The site on this YCII-related domain-containing protein posed a problem of mixed chemistry: a nanobody had to cover aromatic and small nonpolar residues while accommodating the charged, largely acidic side chains around them. Structures and binding effects alike were computed, not measured.

Target sequence: MAKYLLLKHYRRATGPEPTEVGRIPMDQWTPEEVTAHIAFMNQVADDLRERGEFVDGQALSPDGSFVRSDGPGRPPVTDGPFAETKDLIAGWMIIDVDSQERAYEAAAYLSSAPGKGGEPINEWLEVRPFLEHPPTVTD

Starting nanobody: EVQLVESGGGLVQTGDSLRLSCAASGSTFSKRAIAWFRQAPGKQRELVARVFPNGFASYADFAKVRFTISRDTAKQTVYLQMSSLRPEDTAVYYCAVLKFGEYYWGQGTQVTVSS

Predicted starting complex, target first:
Amino acid sequence: MAKYLLLKHYRRATGPEPTEVGRIPMDQWTPEEVTAHIAFMNQVADDLRERGEFVDGQALSPDGSFVRSDGPGRPPVTDGPFAETKDLIAGWMIIDVDSQERAYEAAAYLSSAPGKGGEPINEWLEVRPFLEHPPTVTD
Amino acid sequence: EVQLVESGGGLVQTGDSLRLSCAASGSTFSKRAIAWFRQAPGKQRELVARVFPNGFASYADFAKVRFTISRDTAKQTVYLQMSSLRPEDTAVYYCAVLKFGEYYWGQGTQVTVSS
């Protein structure tokens, strides 16, 4: 068993081209289309739970900031809101599966969520394995 | 468990109408989109129409004008109303649901449209 992070994006500056259905942003869908999309994502989560493969998942607001330290005792430095030309993550899901092949099957299932017109989006999802053992200082 | 039972097929003439039924049980009906597919002899199965739990429906291009998909919550049944039938609509019609990225199929019901 290994954990994988599945990422959906509002937009990406780099990577594969969106599918035809995926080019239509959600704010152009009807409420019925949005409801169908959300129901499908819940169905995927429920199916994964049935096999013990679901860990967690959440949608993210398009709002946010970059934050860094400015040194001890100093206020945080912030930068934002996110530029429209940068990558923007829309949501995430963590799964726990017994192989990379299984992780890709789960991602492909989630990718097929209905979009505009009820058509499967077949969107590109980013799939990242978790580190099994975090690096130590001697690495 | 997914269980889907199709009915309503038969032999009809060009121009006739026919209504197919797909009975689905339990959480399958309430939580999943249910689709109709068809398979003509020597061809791959193709999507005809899909209805979502909220009643939203989508159609293949060839079906948009002549076919209507609907659901009856009280009977836990999805219907495919087919009108102005043509010989090219001759196929086995299957209802289906997607679970874990795989389609689960009913047994199918034969529709034959004569000239």
């Amino acid at each position: 068993m290994a954990k994988y992070l599945l990422l959906k994006h509002y937009r990406r500056a780099t990577g594969p081209e969106p599918t035809e259905v995926g080019r239509i942003p959600m704010d152009q869908w009807t409420p019925e289309e949005v409801t169908a999309h959300i129901a499908f994502m819940n169905q995927v989560a429920d199916d994964l739970r049935e096999r013990g493969e679901f860990v967690d998942g959440q949608a993210l607001s398009p709002d946010g900031s970059f934050v860094r330290s400015d040194g001890p005792g100093r206020p945080p430095v912030t930068d934002g809101p996110f530029a429209e030309t940068k990558d923007l993550i829309a949501g995430w899901m963590i799964i726990d599966v017994d192989s990379q092949e299984r992780a890709y099957e789960a991602a492909a299932y989630l990718s097929s969520a209905p979009g505009k017109g009820g058509e499967p989006i077949n969107e590109w999802l980013e799939v990242r394995p978790f580190l099994e053992h975090p690096p130590t200082v001697t690495d | 468990e997914v269980q889907l039972v199709e009915s309503g097929g038969g032999l009809v003439q060009t121009g006739d109408s026919l209504r197919l039924s797909c009975a689905a049980s339990g959480s399958t009906f309430s939580k999943r989109a249910i689709a109709w597919f068809r398979q003509a002899p020597g061809k791959q199965r193709e999507l005809v129409a899909r209805v979502f739990p909220n009643g939203f429906a989508s159609y293949a291009d060839f079906a948009k004008v002549r076919f209507t998909i609907s659901r009856d919550t009280a009977k836990q049944t999805v219907y495919l109303q087919m009108s102005s039938l043509r010989p090219e609509d001759t196929a086995v019609y299957y209802c289906a649901v997607l679970k874990f990225g795989e389609y689960y199929w009913g047994q199918g019901t034969q529709v034959t449209v004569s000239s």

Numbering runs sequentially along each chain, with no antibody scheme. All substitutions were in the binder, and each variant was built on and compared with the current lead, initially the starting nanobody.

## Variant 1

A33T+F100L changed CDR1's A33, which had no stable contact, and CDR3's F100, which lay against target D47, L48, R51 and R102. The pair was predicted to strengthen binding and became the current lead.

T33 hydrogen-bonded to target Q43 through both backbone and side chain, while L100 kept D47 and R51. Binder F52 also reached target F40. The added hydrogen bonds plausibly contributed, though neither substitution was tested alone.

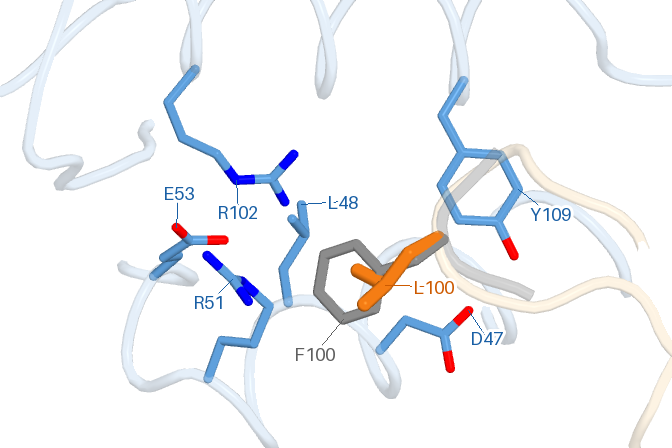
F100L near target D47, L48, R51 and R102, with the old side chain gray, the new one orange and target residues blue. Here and below, any dashes link polar atoms that lie close in one sampled model; the discussion ignores those that don't recur across predictions.

## Variant 2

R50N+N54Y altered CDR2, where R50 touched target P120, and N54 met T35 and A36 and hydrogen-bonded to the E32 backbone. The variant ranked far lower.

N50 had no lasting partner, and Y54 touched only target A39. Asparagine probably lacked arginine's reach, while tyrosine sacrificed a short hydrogen-bonding group.

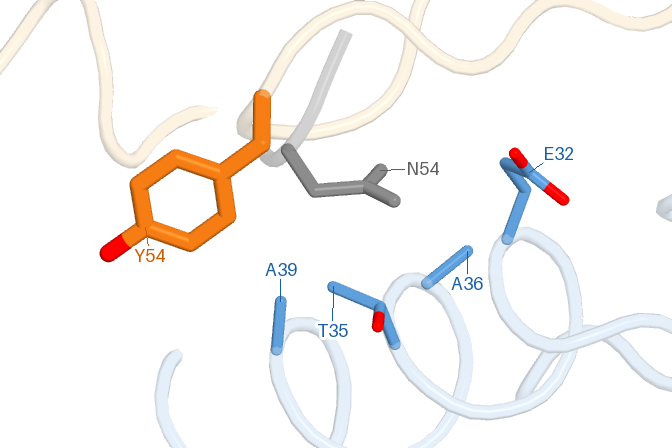
N54Y beside target E32, T35, A36 and A39.

## Variant 3

In F56L+G101Y, CDR2's F56 had covered target E32, E33, A36, G117 and G118, while CDR3's G101 had grazed Y109. The change was expected to hurt badly.

The binder could not be placed reliably. Leucine may have been a poor substitute for a flat ring, or tyrosine too bulky for a glycine position.

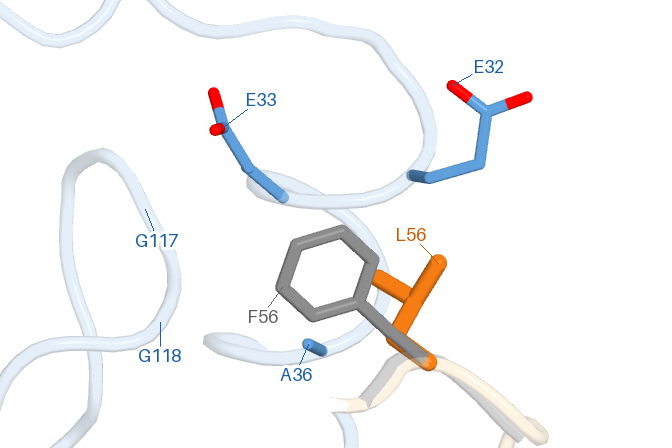
F56L overlaid on the earlier pose, with target E32, E33, A36, G117 and G118.

## Variant 4

F52H+N54Q+L98V+L100Y spanned CDR2 and CDR3. F52 had contacted target A36, F40, P114 and G118; N54, E32, T35 and A36; L98, F40, Q43 and Y109; and L100, D47 and R51. The modelled interface deteriorated sharply.

H52 and Y100 gained hydrogen bonds to target G118 and E50, respectively, but Q54 lost the bond to E32, and T33 both bonds to Q43. Neither H52 nor V98 reached target F40, suggesting that the new polar contacts could not replace hydrophobic cover.

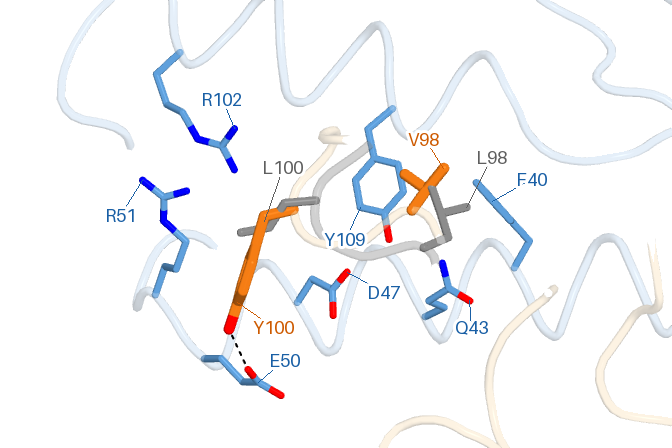
L100Y and L98V among target F40, Q43, D47, E50, R51 and Y109.

## Variant 5

T33I+L100F replaced the threonine bonded to target Q43 and the leucine against D47 and R51. It was predicted to weaken binding greatly.

I33 touched target F40 and Q43 but kept only the backbone hydrogen bond, and binder F52 lost F40 and G118. Since F100 merely restored the starting residue, isoleucine was the likelier liability, lacking a hydroxyl and perhaps crowding F52.

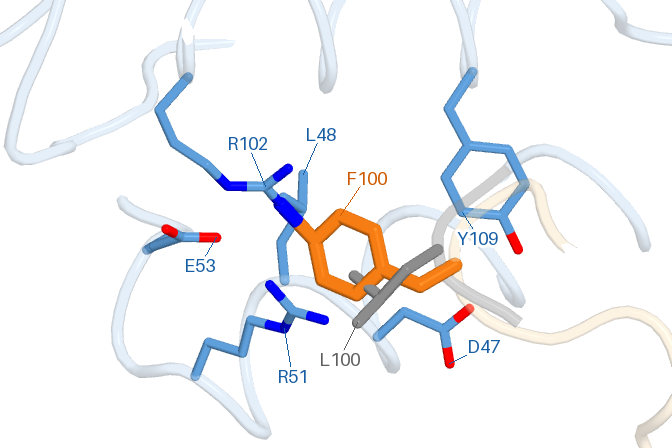
L100F near target D47, L48, R51 and R102.

## Variant 6

F52L+F56L+S58D+L100I changed both CDR2 rings, which together spanned target E32 to F40 and the region around G118, along with S58 against G118 and L100 against D47 and R51. This combination ranked much lower.

No dependable binding geometry emerged. Losing two rings or adding an acid near an acidic surface could each have contributed.

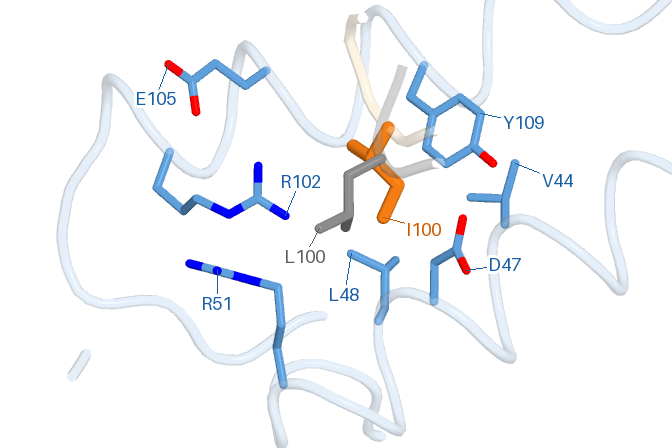
L100I superimposed on the earlier pose, with target D47, L48 and R51.

## Variant 7

T33G+F52I+K99Q+G101I replaced residues contacting, respectively, target Q43, the patch around F40, E50 through a salt bridge, and Y109 faintly. The set was predicted to be highly damaging.

The binder's position became uncertain. A hydroxyl, a ring and a charge had disappeared together, so no single cause could be assigned.

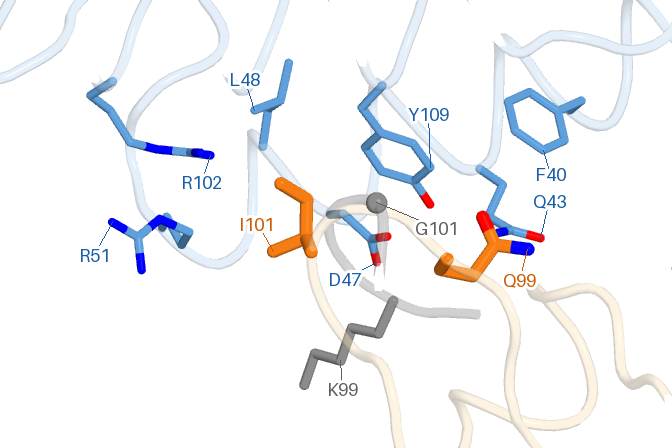
G101I and K99Q laid over the earlier pose, near target Q43, D47, R51 and Y109.

## Variant 8

Before F52L+S58M+L100K+G101S, F52 lay by target F40 and P114, S58 by G118, L100 by D47 and R51, and G101 at the edge of Y109. The variant was expected to hurt considerably.

There was no trustworthy pose to inspect. Ring loss at 52 was again a suspect, and K100 might have been repelled by target R51.

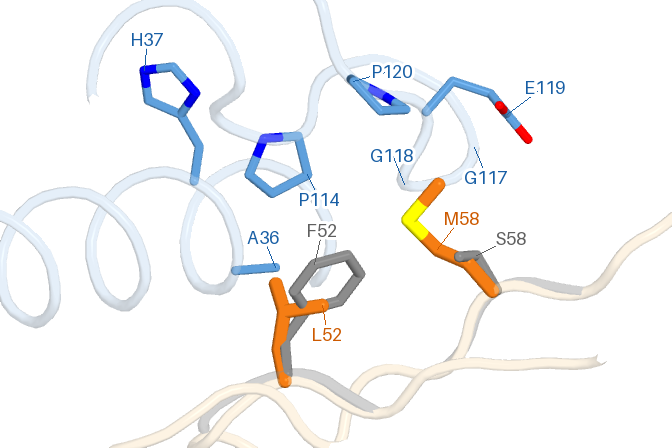
F52L and S58M overlaid on the earlier pose, with target A36, P114, G118 and P120.

## Variant 9

F56E+L98F+L100F+G101I altered the ring over target E32 and E33, the leucine against F40 and Y109, the leucine against D47 and R51, and the glycine near Y109. A large weakening of binding was predicted.

The complex was not modelled with confidence. Glutamate would have faced two target acids, and three enlarged residues may have overfilled CDR3.

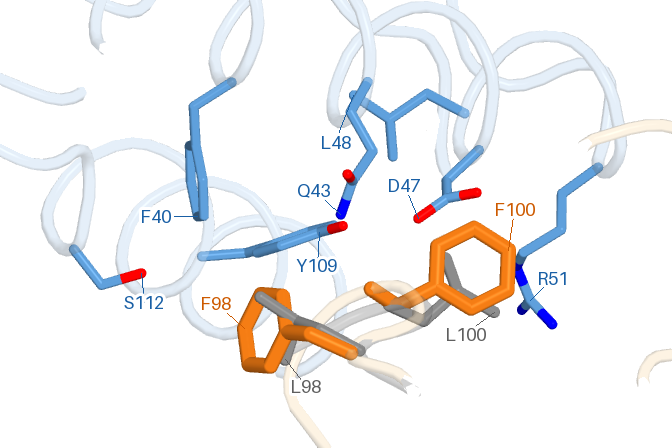
L100F and L98F superimposed on the earlier pose, among target F40, Q43, D47, R51 and Y109.

## Variant 10

R32K+S58A+K99R+E102K touched all three CDRs. R32 and K99 had formed salt bridges with target D47 and E50, respectively, S58 had met G118, and binder E102 had no stable partner. The modelled interface improved, and this became the current lead.

K32 bridged both target acids and contacted Q43. A58 retained G118, R99 made only glancing contacts, and K102 remained unpaired. The double salt bridge and more positive net charge plausibly suited this acidic helix.

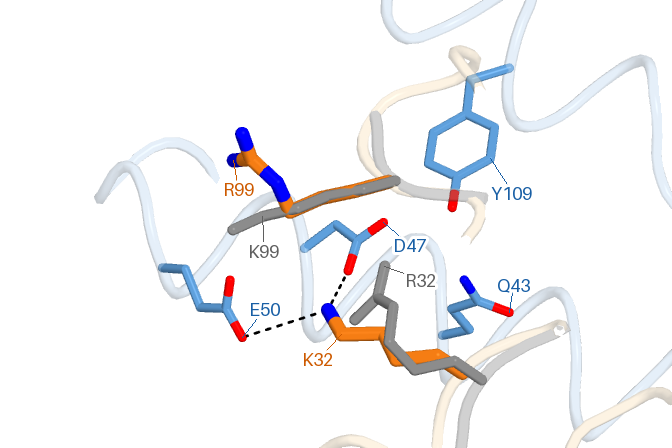
R32K and K99R with target Q43, D47, E50 and Y109.

## Variant 11

T33I+L98I changed two residues hydrogen-bonded to target Q43, with L98 also resting against F40 and Y109. The pair ranked far below the current lead.

No reliable pose was obtained. The result echoed the earlier T33I variant, although isoleucine's branching near the backbone may also have fitted poorly at 98.

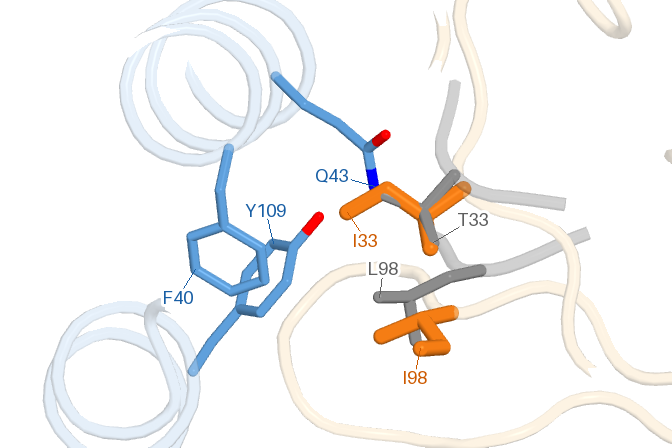
L98I and T33I beside target F40, Q43 and Y109.

## Variant 12

K32P+F52Y+R99A+L100T replaced the lysine bridging target D47 and E50, the ring against F40 and P114, the arginine skimming those acids, and the leucine on D47 and R51. It was predicted to weaken binding.

The binder shifted. Y52 hydrogen-bonded to the target G118 backbone, T100 moved to E105, and binder T28 and F29 gained contacts, but P32 only brushed Y109, A99 had no steady partner, and T33 lost Q43. Removing both positive charges may have loosened the hold on the helix.

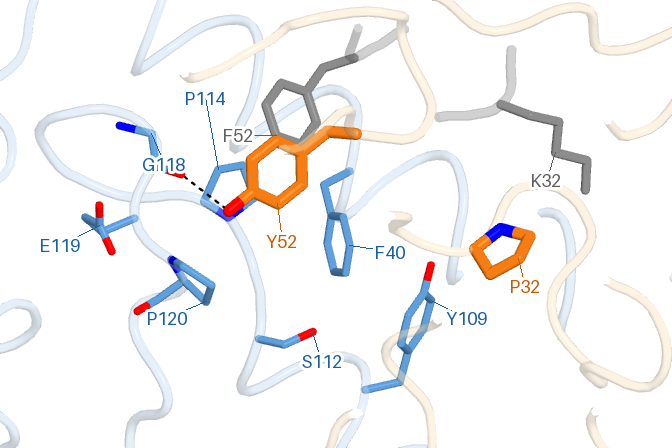
F52Y and K32P near target F40, Y109, P114 and G118.

## Variant 13

T33M+F52K+L98M+R99H altered the threonine on target Q43, both hydrophobic partners of F40, and the arginine near D47 and E50. The set was predicted to be severely damaging.

Placement of the binder was unreliable. A lysine against the nonpolar patch seemed a likely cost, but its effect was not isolated.

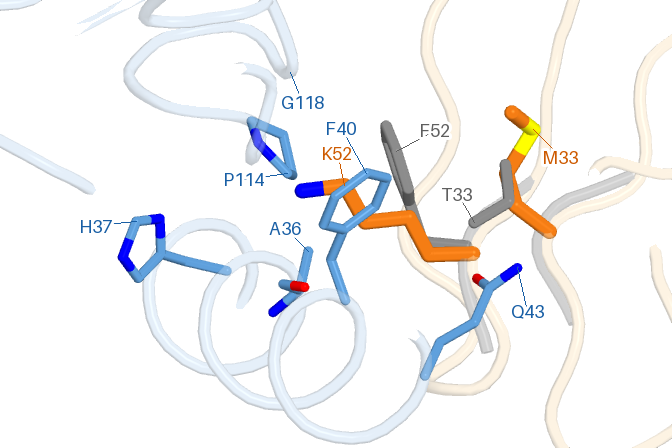
F52K and T33M laid over the earlier pose, with target A36, F40, Q43 and P114.

## Variant 14

In T33E+R50S+F56W+L98E, T33 had bonded to target Q43, R50 had touched P120 and bonded to the G118 backbone, F56 had covered E32, E33, A36 and G117, and L98 had met F40, Q43 and Y109. The ranking fell steeply.

No convincing arrangement was found. Two new acids probably suited this site poorly, especially beside target F40, leaving tryptophan's own effect unknown.

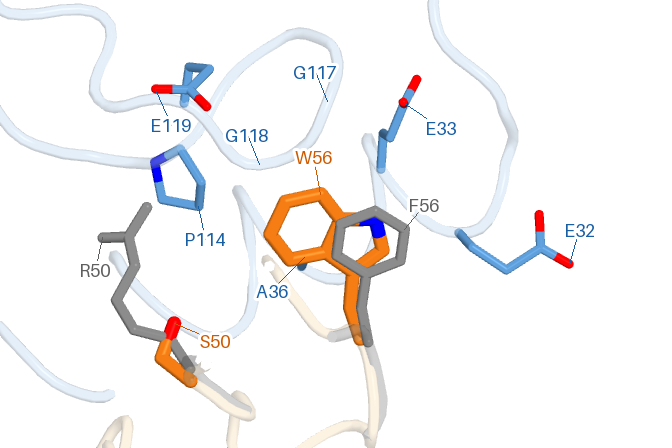
F56W and R50S overlaid on the earlier pose, near target E32, E33, G117 and G118.

## Variant 15

T28D+I34M+F56Y+A57G changed three CDR residues without stable contacts, plus the ring over target E32, E33, A36 and G117. The combination was predicted to be advantageous and was carried forward.

Y56 preserved those contacts and added a hydrogen bond to target E33. Its hydroxyl offered the most direct explanation, though the other three residues, still without partners, could have influenced loop shape.

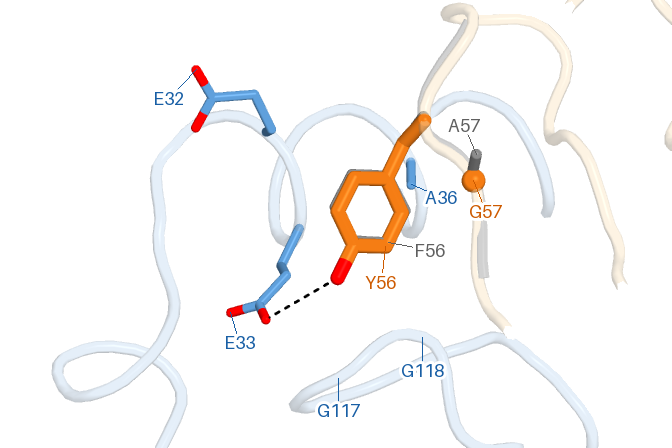
F56Y and A57G with target E32, E33, A36, G117 and G118.

## What the predictions favored

Variant 15, incorporating variants 1 and 10, was the best design. It ranked far higher than the starting nanobody and had a confidently predicted interface.

Final nanobody: EVQLVESGGGLVQTGDSLRLSCAASGSDFSKKTMAWFRQAPGKQRELVARVFPNGYGAYADFAKVRFTISRDTAKQTVYLQMSSLRPEDTAVYYCAVLRLGKYYWGQGTQVTVSS

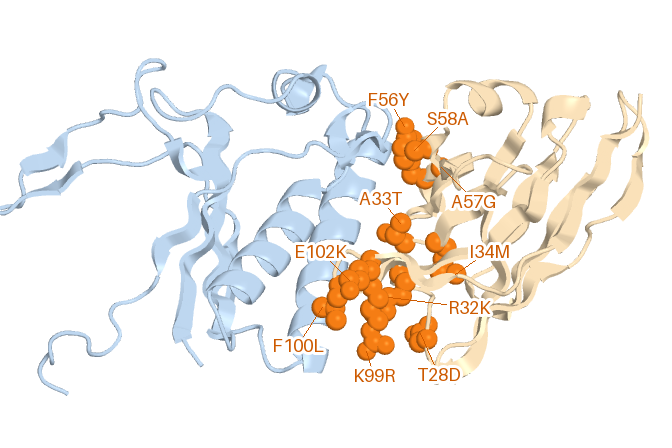
The final complex, with the target pale blue, the binder pale orange and side chains differing from the start as orange spheres.

The predictions favored hydrophobic cover for target F40, supplied by binder F52 and L98, with a small hydroxyl-bearing residue, T33, bonding to Q43. Binder K32 and R99 paired positive charges with the target's D47/E50 acids in the final model, while L100 lay against D47 and R51. In CDR2, the favored arrangement was a long R50 reaching target G118 and P120, a short amide at 54 bonding to the E32 backbone, and tyrosine at 56 bonding to E33.

Variants that lost the rings at 52 or 56, put larger side chains than threonine at 33, replaced L98 or G101, or added acids at contact positions all ranked far lower. Because substitutions always came in groups, these are patterns to avoid rather than individually established effects.